# Editing a minibinder against a Nosema granulosis polyprotein

The target was the intracisternal A-particle Pol-related polyprotein from Nosema granulosis, possibly just one of its domains.

Target sequence: MGPISINEFTTNKSKGKVMILVIIDVFSKWTQIGPLKNVKSKEVIRKLDKEWIKKWGRPRALLSDQGKQFISEELTSYLTNNDIKHIISSTYNPTGNSVVERANQVIENALKCLKNSNFETAIQDINFSLKSSYHQTLGTTPYEVLLSYA

Starting binder sequence: HHLTPEERRENRLVAAQLLAGQMLQIMIHEGATLEQFERFLKGYDAYVKKNIKNPEDREIIRDSVKLIREIFEEFLREQAEANQ

Modelled complex:
Amino acid sequence: MGPISINEFTTNKSKGKVMILVIIDVFSKWTQIGPLKNVKSKEVIRKLDKEWIKKWGRPRALLSDQGKQFISEELTSYLTNNDIKHIISSTYNPTGNSVVERANQVIENALKCLKNSNFETAIQDINFSLKSSYHQTLGTTPYEVLLSYA
Amino acid sequence: HHLTPEERRENRLVAAQLLAGQMLQIMIHEGATLEQFERFLKGYDAYVKKNIKNPEDREIIRDSVKLIREIFEEFLREQAEANQ
């Protein structure tokens, strides 16, 4: 199983803040999003395990930013115990306008459009569309790519 | 609970924009070449033409693609400077 990238985003909805974990396989571009109850490391670990590892297996590496939930001893211990290399991207920002921050903003803006009246159903519908989008974009389905790497 | 046709249209717009943003992040992290970026945009344009029919949604995506291209070009300039 190749490397995965994870990100956490917060958006405001009429029913309060919604936090979303975004998980991407770096090679296949297979993508899964899921709601987080909170931004604590235990919840990130639970969702990562449930939404990815139990379905697709252990990745060799996990890519994250320096968010508190990703640099904690709890997540670090979890990754070490599962033989997952943790690659933490640095945020270099001497001018306050880094390429990384702008790329994150694109994702945040997309997530602001989520409907909150049917949030769980919307998430399921979006996850389905993301899997279909990989096929349209790269010419193969995410399942076919993932199986070839297994 | 049932999604209305309008909600499904909006979800498709979210998915399309999320895909582009996530692919931009990956290409920046992996150090993608301009050729790889252009190949992605070609496939993405085909996906949008097939799946995003609403003209206002297409305009939103066109603006997002313009921004994504600007960000990736900045990344390429930073890579060139770092190698000097």
């Amino acid at each position: 199983m190749g490397p995965i990238s994870i990100n956490e985003f917060t958006t405001n909805k009429s029913k309060g803040k919604v936090m979303i974990l975004v998980i991407i396989d770096v090679f296949s571009k297979w993508t899964q999003i899921g709601p987080l109850k909170n931004v604590k490391s235990k919840e990130v670990i639970r969702k990562l395990d449930k939404e990815w590892i139990k379905k697709w297996g252990r990745p060799r590496a996990l890519l994250s930013d320096q968010g508190k939930q990703f640099i904690s001893e709890e997540l670090t211990s979890y990754l070490t115990n599962n033989d997952i290399k943790h690659i933490i991207s640095s945020t270099y920002n001497p001018t306050g306008n880094s390429v990384v921050e702008r790329a994150n903003q694109v994702i945040e803006n997309a997530l602001k459009c989520l409907k909150n009246s049917n949030f769980e159903t919307a998430i399921q519908d979006i996850n389905f569309s993301l899997k279909s989008s990989y096929h349209q974009t790269l010419g193969t389905t995410p399942y076919e790519v993932l199986l070839s790497y297994a | 609970h049932h999604l209305t046709p309008e909600e499904r249209r909006e979800n498709r717009l979210v998915a399309a924009q999320l895909l582009a943003g996530q692919m931009l992040q990956i290409m920046i992290h992996e150090g993608a070449t301009l050729e790889q970026f252009e190949r992605f945009l070609k496939g993405y344009d085909a996906y949008v033409k097939k799946n995003i029919k609403n003209p206002e949604d297409r305009e939103i995506i066109r603006d997002s693609v313009k921004l994504i291209r600007e960000i990736f070009e900045e990344f390429l300039r930073e890579q060139a400077e770092a190698n000097q």

Every structure and binding outcome here came from prediction, and none was measured.

1. The first trial made Q17L and Q22S in the binder's first helix. Q17 had touched target A110, and Q22 had rested against target V22, I24, T31 and I107. Predicted affinity increased, and this design became the baseline, the best so far and the one to edit next. L17 stayed on A110, while S22 kept I24 and T31 and hydrogen-bonded to the latter. A small hydroxyl probably suited that spot, though either edit could have supplied the gain.

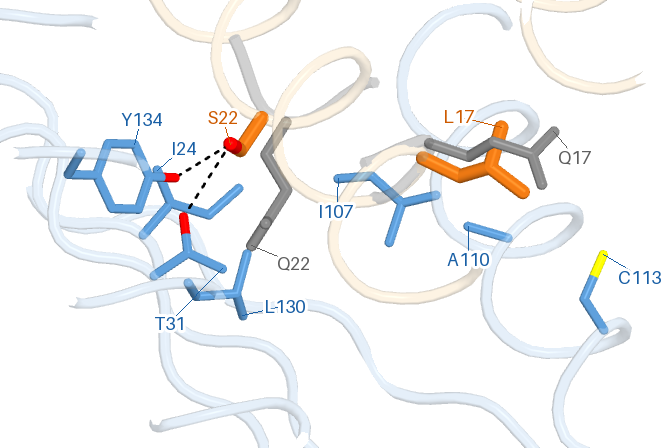
Q22S and Q17L near target I24, T31 and A110, with old side chains in gray, new ones in orange and target residues in blue. These views use one predicted model apiece and draw its polar contacts as dashes; a bond that most other predictions lack is treated as absent in the text.

2. L3N changed a loop residue lying on target T121 and D125, L17Y the contact with target A110, and L67V a third-helix contact with target V106. Predicted binding was weaker. N3 hydrogen-bonded to T121 and D125, Y17 spread onto target V106 and N109, and V67 lost V106. The whole binder shifted, perhaps to accommodate the bulky tyrosine.

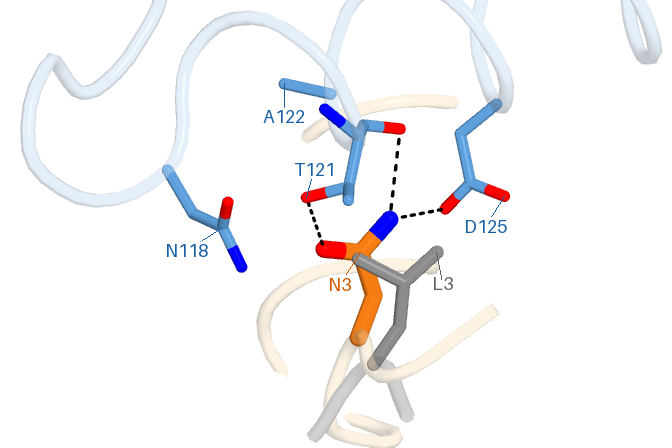
L3N beside target T121, A122 and D125.

3. Q25L replaced a first-helix glutamine that hydrogen-bonded to target S5 and N104, while R39F changed a second-helix residue with no steady target contact. Predicted affinity was essentially unchanged, so the baseline stayed. L25 gave up the hydrogen bonds but remained against target A103 and I107, and F39 reached target T141. Either those bonds mattered little or the new packing offset their loss.

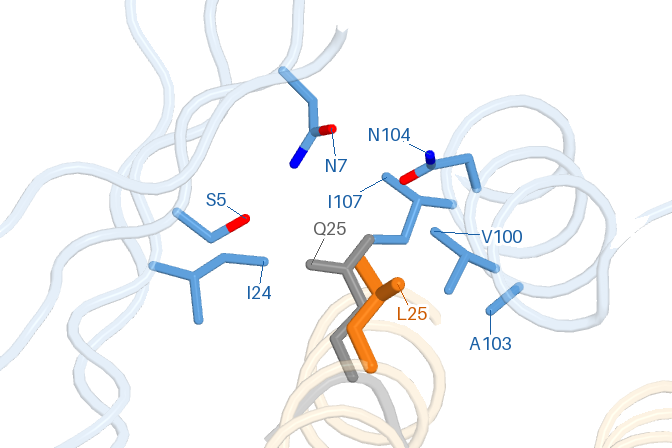
Q25L with target S5, A103, N104 and I107.

4. S22D put a charge on the residue bonded to target T31, and F40L changed a second-helix residue without a lasting contact. The design scored below the baseline. D22 kept the hydrogen bond and L40 met target V145, but binder I26 and E30 lost target V26. A carboxylate beside the nonpolar target I24 may have been costly to shield from water.

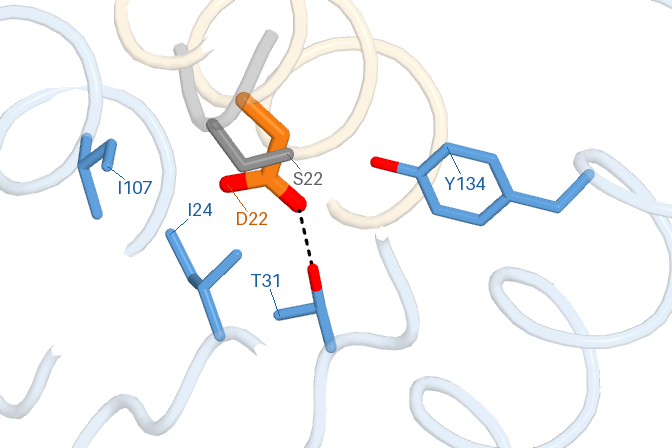
S22D next to target I24 and T31.

5. Q25L returned alongside H29Y and G43L. Binder H29, in the first helix, had touched target P3, V26 and L63, and G43, in the second, had no steady partner. Predicted affinity rose, and all three edits entered the baseline. Y29 settled against target S89, Y92 and V100, L25 against V100 and A103, and L43 against T141. Since Q25L had been part of a neutral pair, the tyrosine's broad ring or the added leucine at 43 seemed the likelier source.

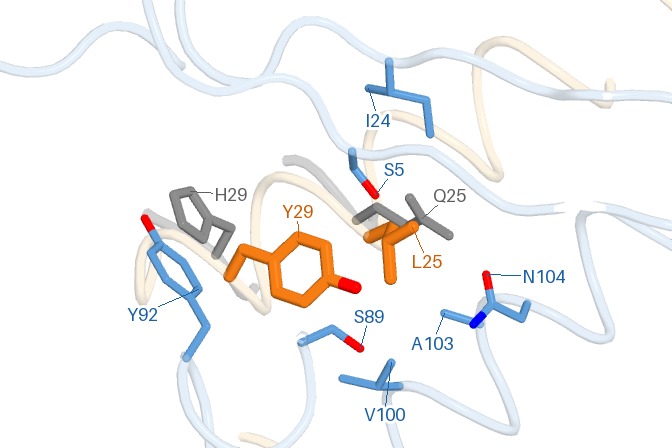
Q25L and H29Y among target S89, Y92, V100 and A103.

6. L18Y and G21M enlarged two first-helix residues. L18 had nestled among target I33, A110, L111 and L130, while G21 only grazed target V106 and I107. Predicted affinity fell sharply. Y18 lost A110 and L111, both new side chains pressed on I107, and the hydrogen bond from binder S22 to target T31 disappeared. The added bulk probably kept the helix from seating properly.

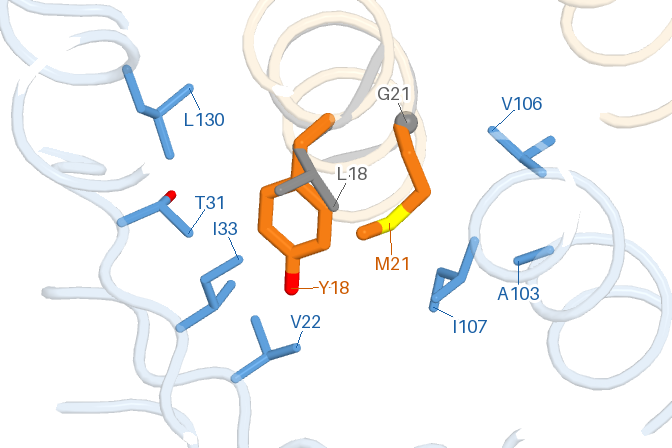
L18Y and G21M near target V22, I33, I107 and L130.

7. A15L enlarged a first-helix residue facing target S129 and L130, and F75V shrank a third-helix residue on target V99. The predicted effect was negative. Both kept their partners, though binder N11 stopped packing against target D125. Crowding at 15 or thinner coverage of V99 was plausible, but the contacts did not settle it.

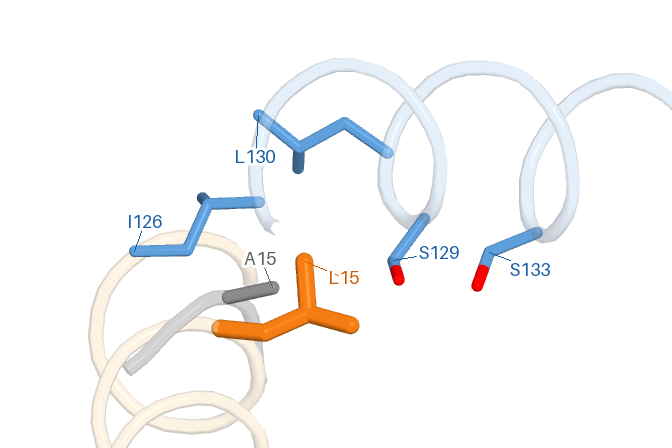
A15L facing target S129 and L130.

8. G21A added a methyl group near target V106 and I107, and L25P replaced the leucine on target V100 and A103. Predicted affinity decreased. A21 touched both neighbors, but P25 kept only A103, and binder Y29 lost target S89 and V100. Proline lacks the backbone hydrogen a helix needs, so it may have distorted this stretch.

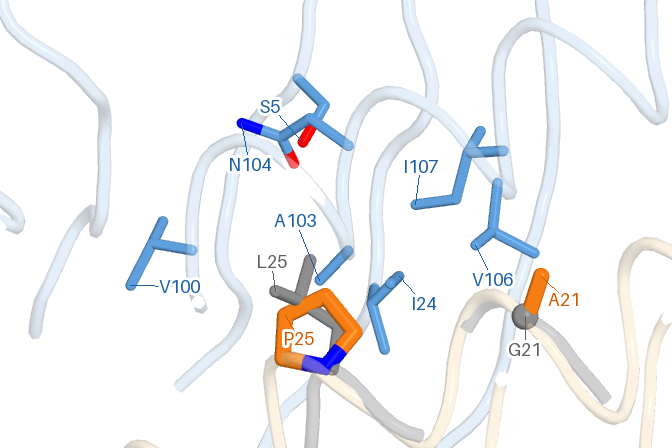
L25P and G21A with target V100, A103, V106 and I107.

9. V14P and A15G were combined with F75V. Binder V14, in the first helix, had packed against target C113, L114 and I126, with A15 on target S129 and L130 and F75 on V99. The design scored far below the baseline. No reliable binding arrangement emerged, leaving no contacts to interpret. Proline and glycine both destabilize helices, and side by side they probably undermined the main binding helix.

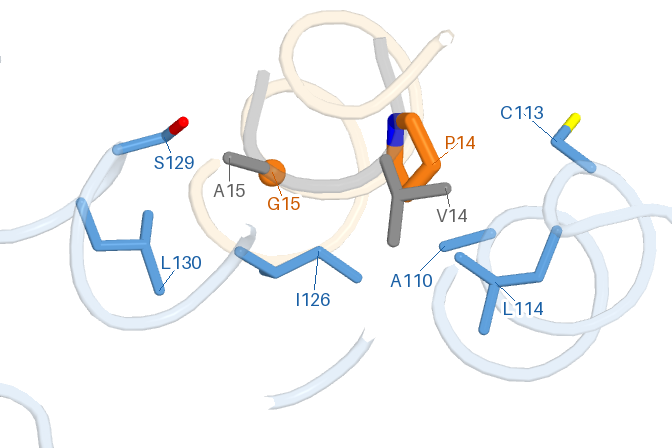
V14P and A15G near target C113, L114, I126 and L130.

10. E7S and L24F altered first-helix residues touching target N116 and A103, respectively, while Q36E changed a second-helix residue with no steady contact. Predicted binding held about level, and the edits were not kept. S7 hydrogen-bonded to N116, F24 stayed on A103, and E36 found no partner. These positions appeared fairly tolerant.

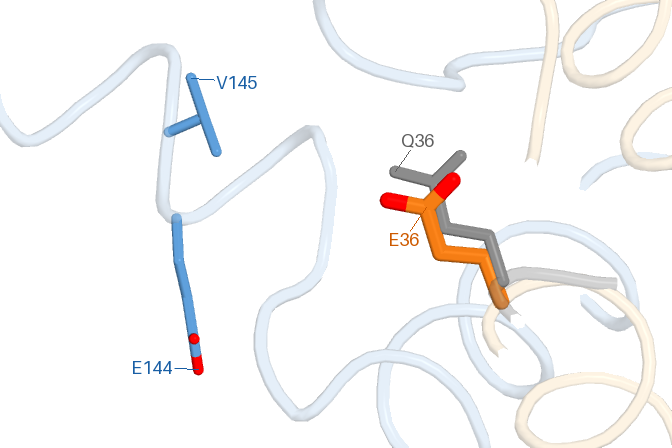
Q36E with target E144 and V145.

11. L17F placed a ring at the contact with target A110, and Q36M made the unengaged glutamine nonpolar. This time predicted affinity fell. F17 still touched A110 and M36 reached target L146, but binder E30 lost its salt bridge to target K29. As with tyrosine in trial 2, an aromatic at 17 may have fitted less well than leucine.

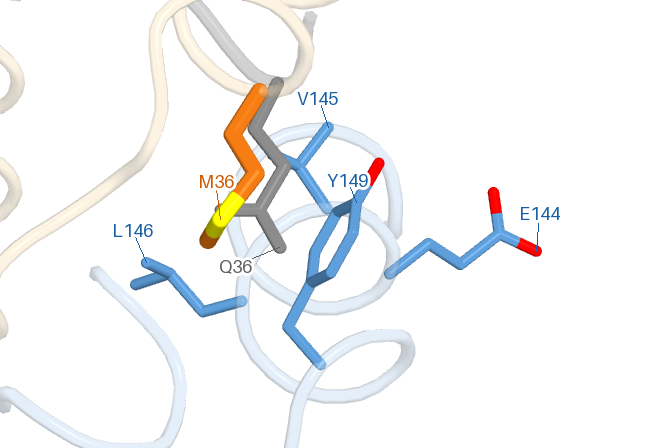
Q36M near target V145, L146 and Y149.

12. E10R reversed the charge of a first-helix residue that hydrogen-bonded to the backbone of target K115 and N116. I68Q made a third-helix contact with target V106 polar. The predicted effect was negligible, leaving the baseline in place. R10 moved to target C113 and Q68 remained on V106, which suggested that the lost backbone bonds were dispensable.

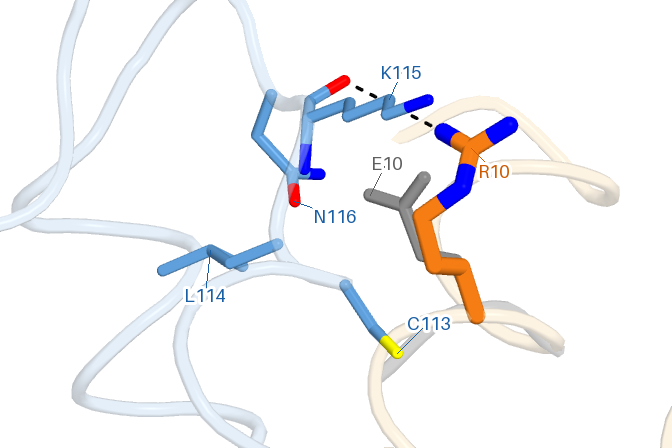
E10R beside target C113, K115 and N116.

13. N11E changed a first-helix asparagine hydrogen-bonded to target D125, and F40I replaced a ring that only brushed target L138, V145 and L146. Predicted binding weakened. I40 gained packing on target P142, V145 and L146, but E11 lost the hydrogen bond and sat close to D125. Repulsion between the two acids was the likely cost.

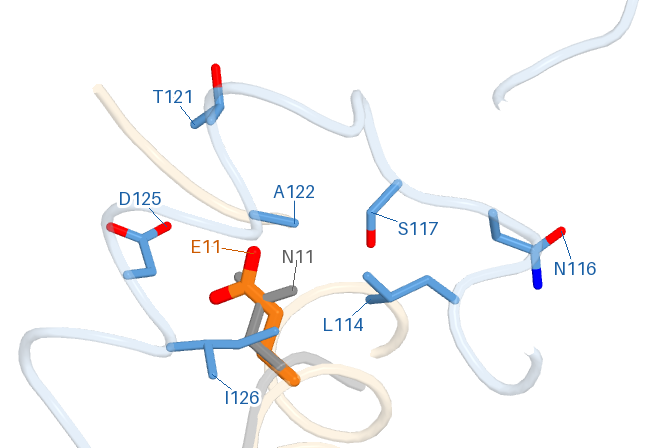
N11E with target A122, D125 and I126.

14. This trial combined A15W, at target S129 and L130, with L43Q and K50T in the second helix. L43 had touched target T141, and K50 had skimmed target Q136. There was a large decrease in predicted affinity. W15 extended to target S133, which binder L19 lost, while Q43 and T50 made no steady contact. Tryptophan probably crowded the interface, and losing the leucine may have added to the damage.

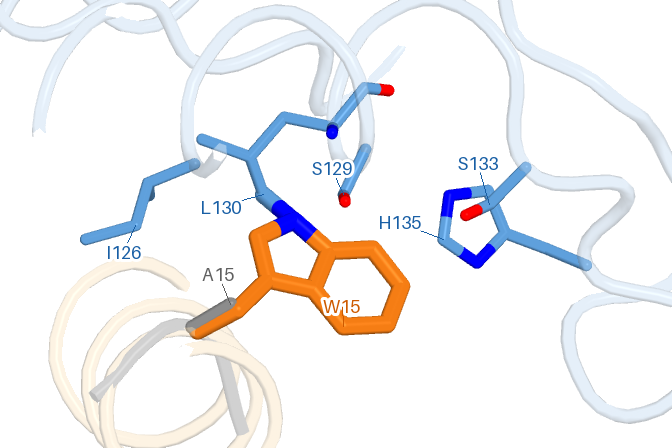
A15W against target S129, L130 and S133.

15. L24G, I26S and Y47T all shortened side chains. L24 had touched target A103, first-helix I26 had met target I24, V26 and K29, and second-helix Y47 had covered target S133, Q136 and T137. The design scored above the baseline and replaced it. G24 made no steady contact, S26 kept V26, and T47 hydrogen-bonded to T137, while binder Y29 gained target S5 and V26. Less bulk may have let the helices settle better, though no edit was tested alone.

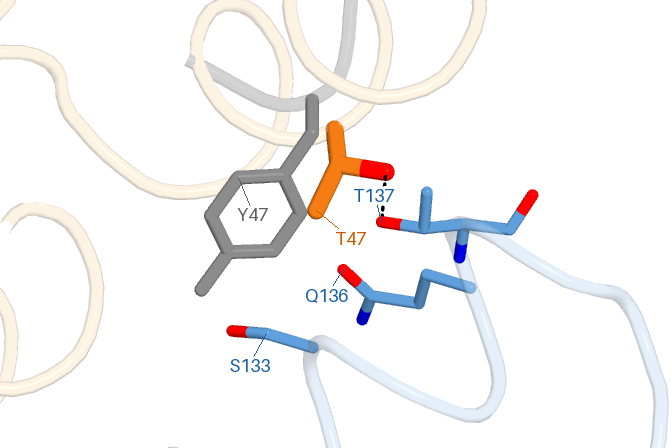
Y47T beside target S133, Q136 and T137.

16. E10I, L25F and E30L made the first helix more hydrophobic. E10 had touched target K115, L25 had sat on target V100 and A103, and E30 had formed a salt bridge with target K29. Predicted affinity decreased. I10 stayed on K115, but L30 could not keep the salt bridge. F25 spread to target S5 and N104 while binder Y29 lost S5, S89 and V100, suggesting that the rings competed for space.

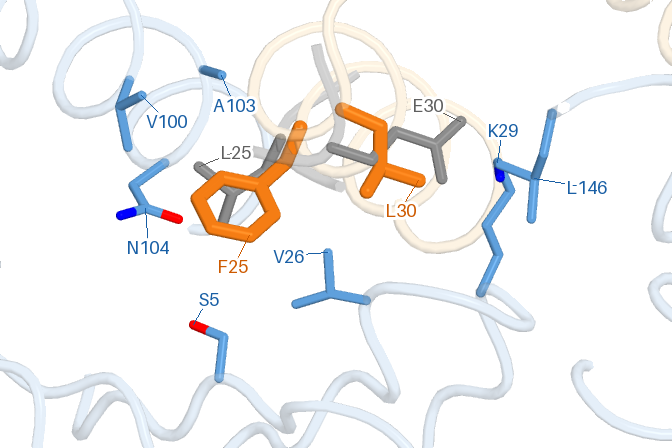
L25F and E30L near target S5, K29, V100 and A103.

17. S22L removed the hydroxyl bonded to target T31. With it came L43S, at a faint contact with target T137, and third-helix E78F, at the fringe of target T95, G96, S98 and V99. Predicted binding was much weaker. S43 hydrogen-bonded to the T137 backbone and F78 met V99, but L22 lost T31 and binder L18 lost target I33. Like the original glutamine, leucine reached target V22 and I107 and may have been too large here.

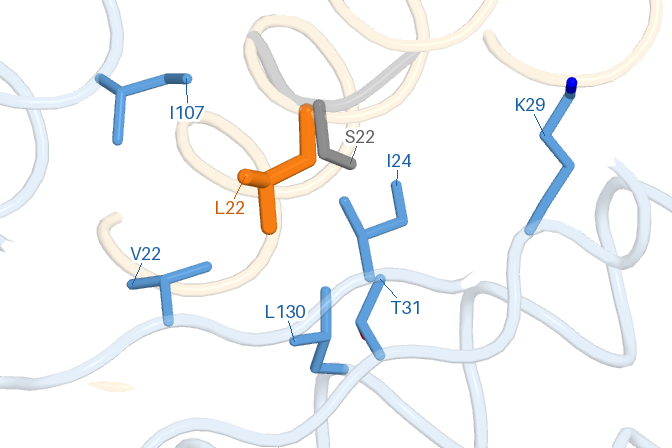
S22L among target V22, I24, T31 and I107.

18. H1L changed the terminal residue on target T121, and T47L removed the hydroxyl bonded to target T137. Y29V shrank the side chain spanning target S5, V26, L63, S89, Y92 and V100. The predicted effect was negative. L1 added target Q124 and L47 kept its packing without the hydrogen bond, but V29 scarcely reached even L63. Vacating that broad patch was probably the main loss.

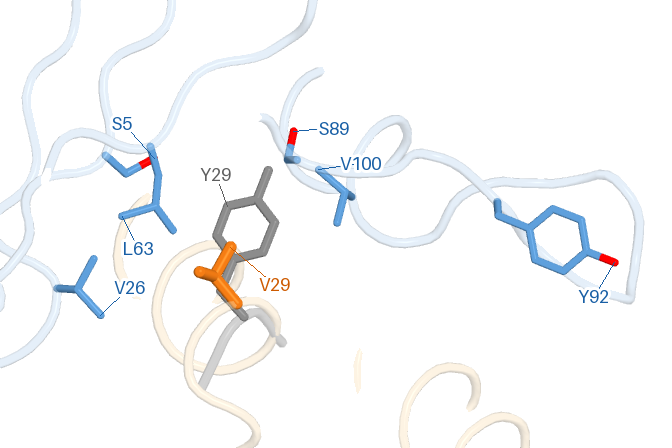
Y29V with target L63, S89, Y92 and V100.

The best design was the one from trial 15, with predicted binding far stronger than at the start and a confidently modelled interface. It carried Q17L, Q22S, L24G, Q25L, I26S, H29Y, G43L and Y47T.

Final binder sequence: HHLTPEERRENRLVAALLLAGSMGLSMIYEGATLEQFERFLKLYDATVKKNIKNPEDREIIRDSVKLIREIFEEFLREQAEANQ

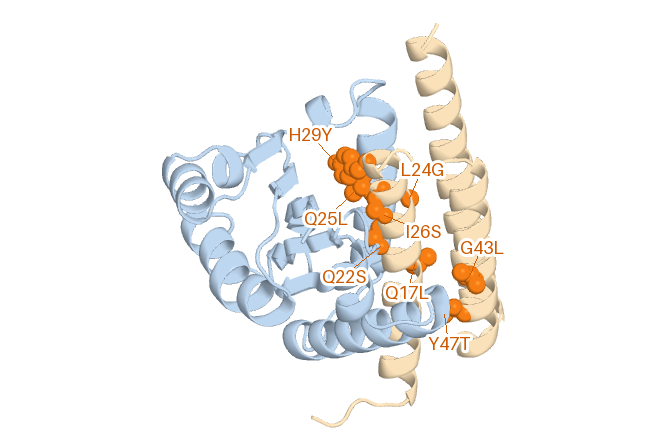
The final complex, with the target in pale blue, the binder in pale orange and side chains that differ from the start as orange spheres.

Edits always came in groups, so the preferences at single positions remain inferences. The predictions favored an intact first helix carrying most of the interface with moderately sized nonpolar side chains: binder V14 on target C113, L114 and I126, L17 on A110, L18 among I33, L111 and L130, and L25 on V100 and A103. They favored small residues at binder positions 15 and 21, and a broad tyrosine at 29 to cover the patch around target Y92. The third helix added nonpolar contacts with target V99 and V106.

The favored polar pairings were binder N11 with target D125, S22 with T31, E30 with K29, and second-helix T47 with T137. The predictions argued against prolines in the first helix, acids at 11 or 22, aromatics at 17, 18 or 25, and extra bulk at 15, 21 or 22.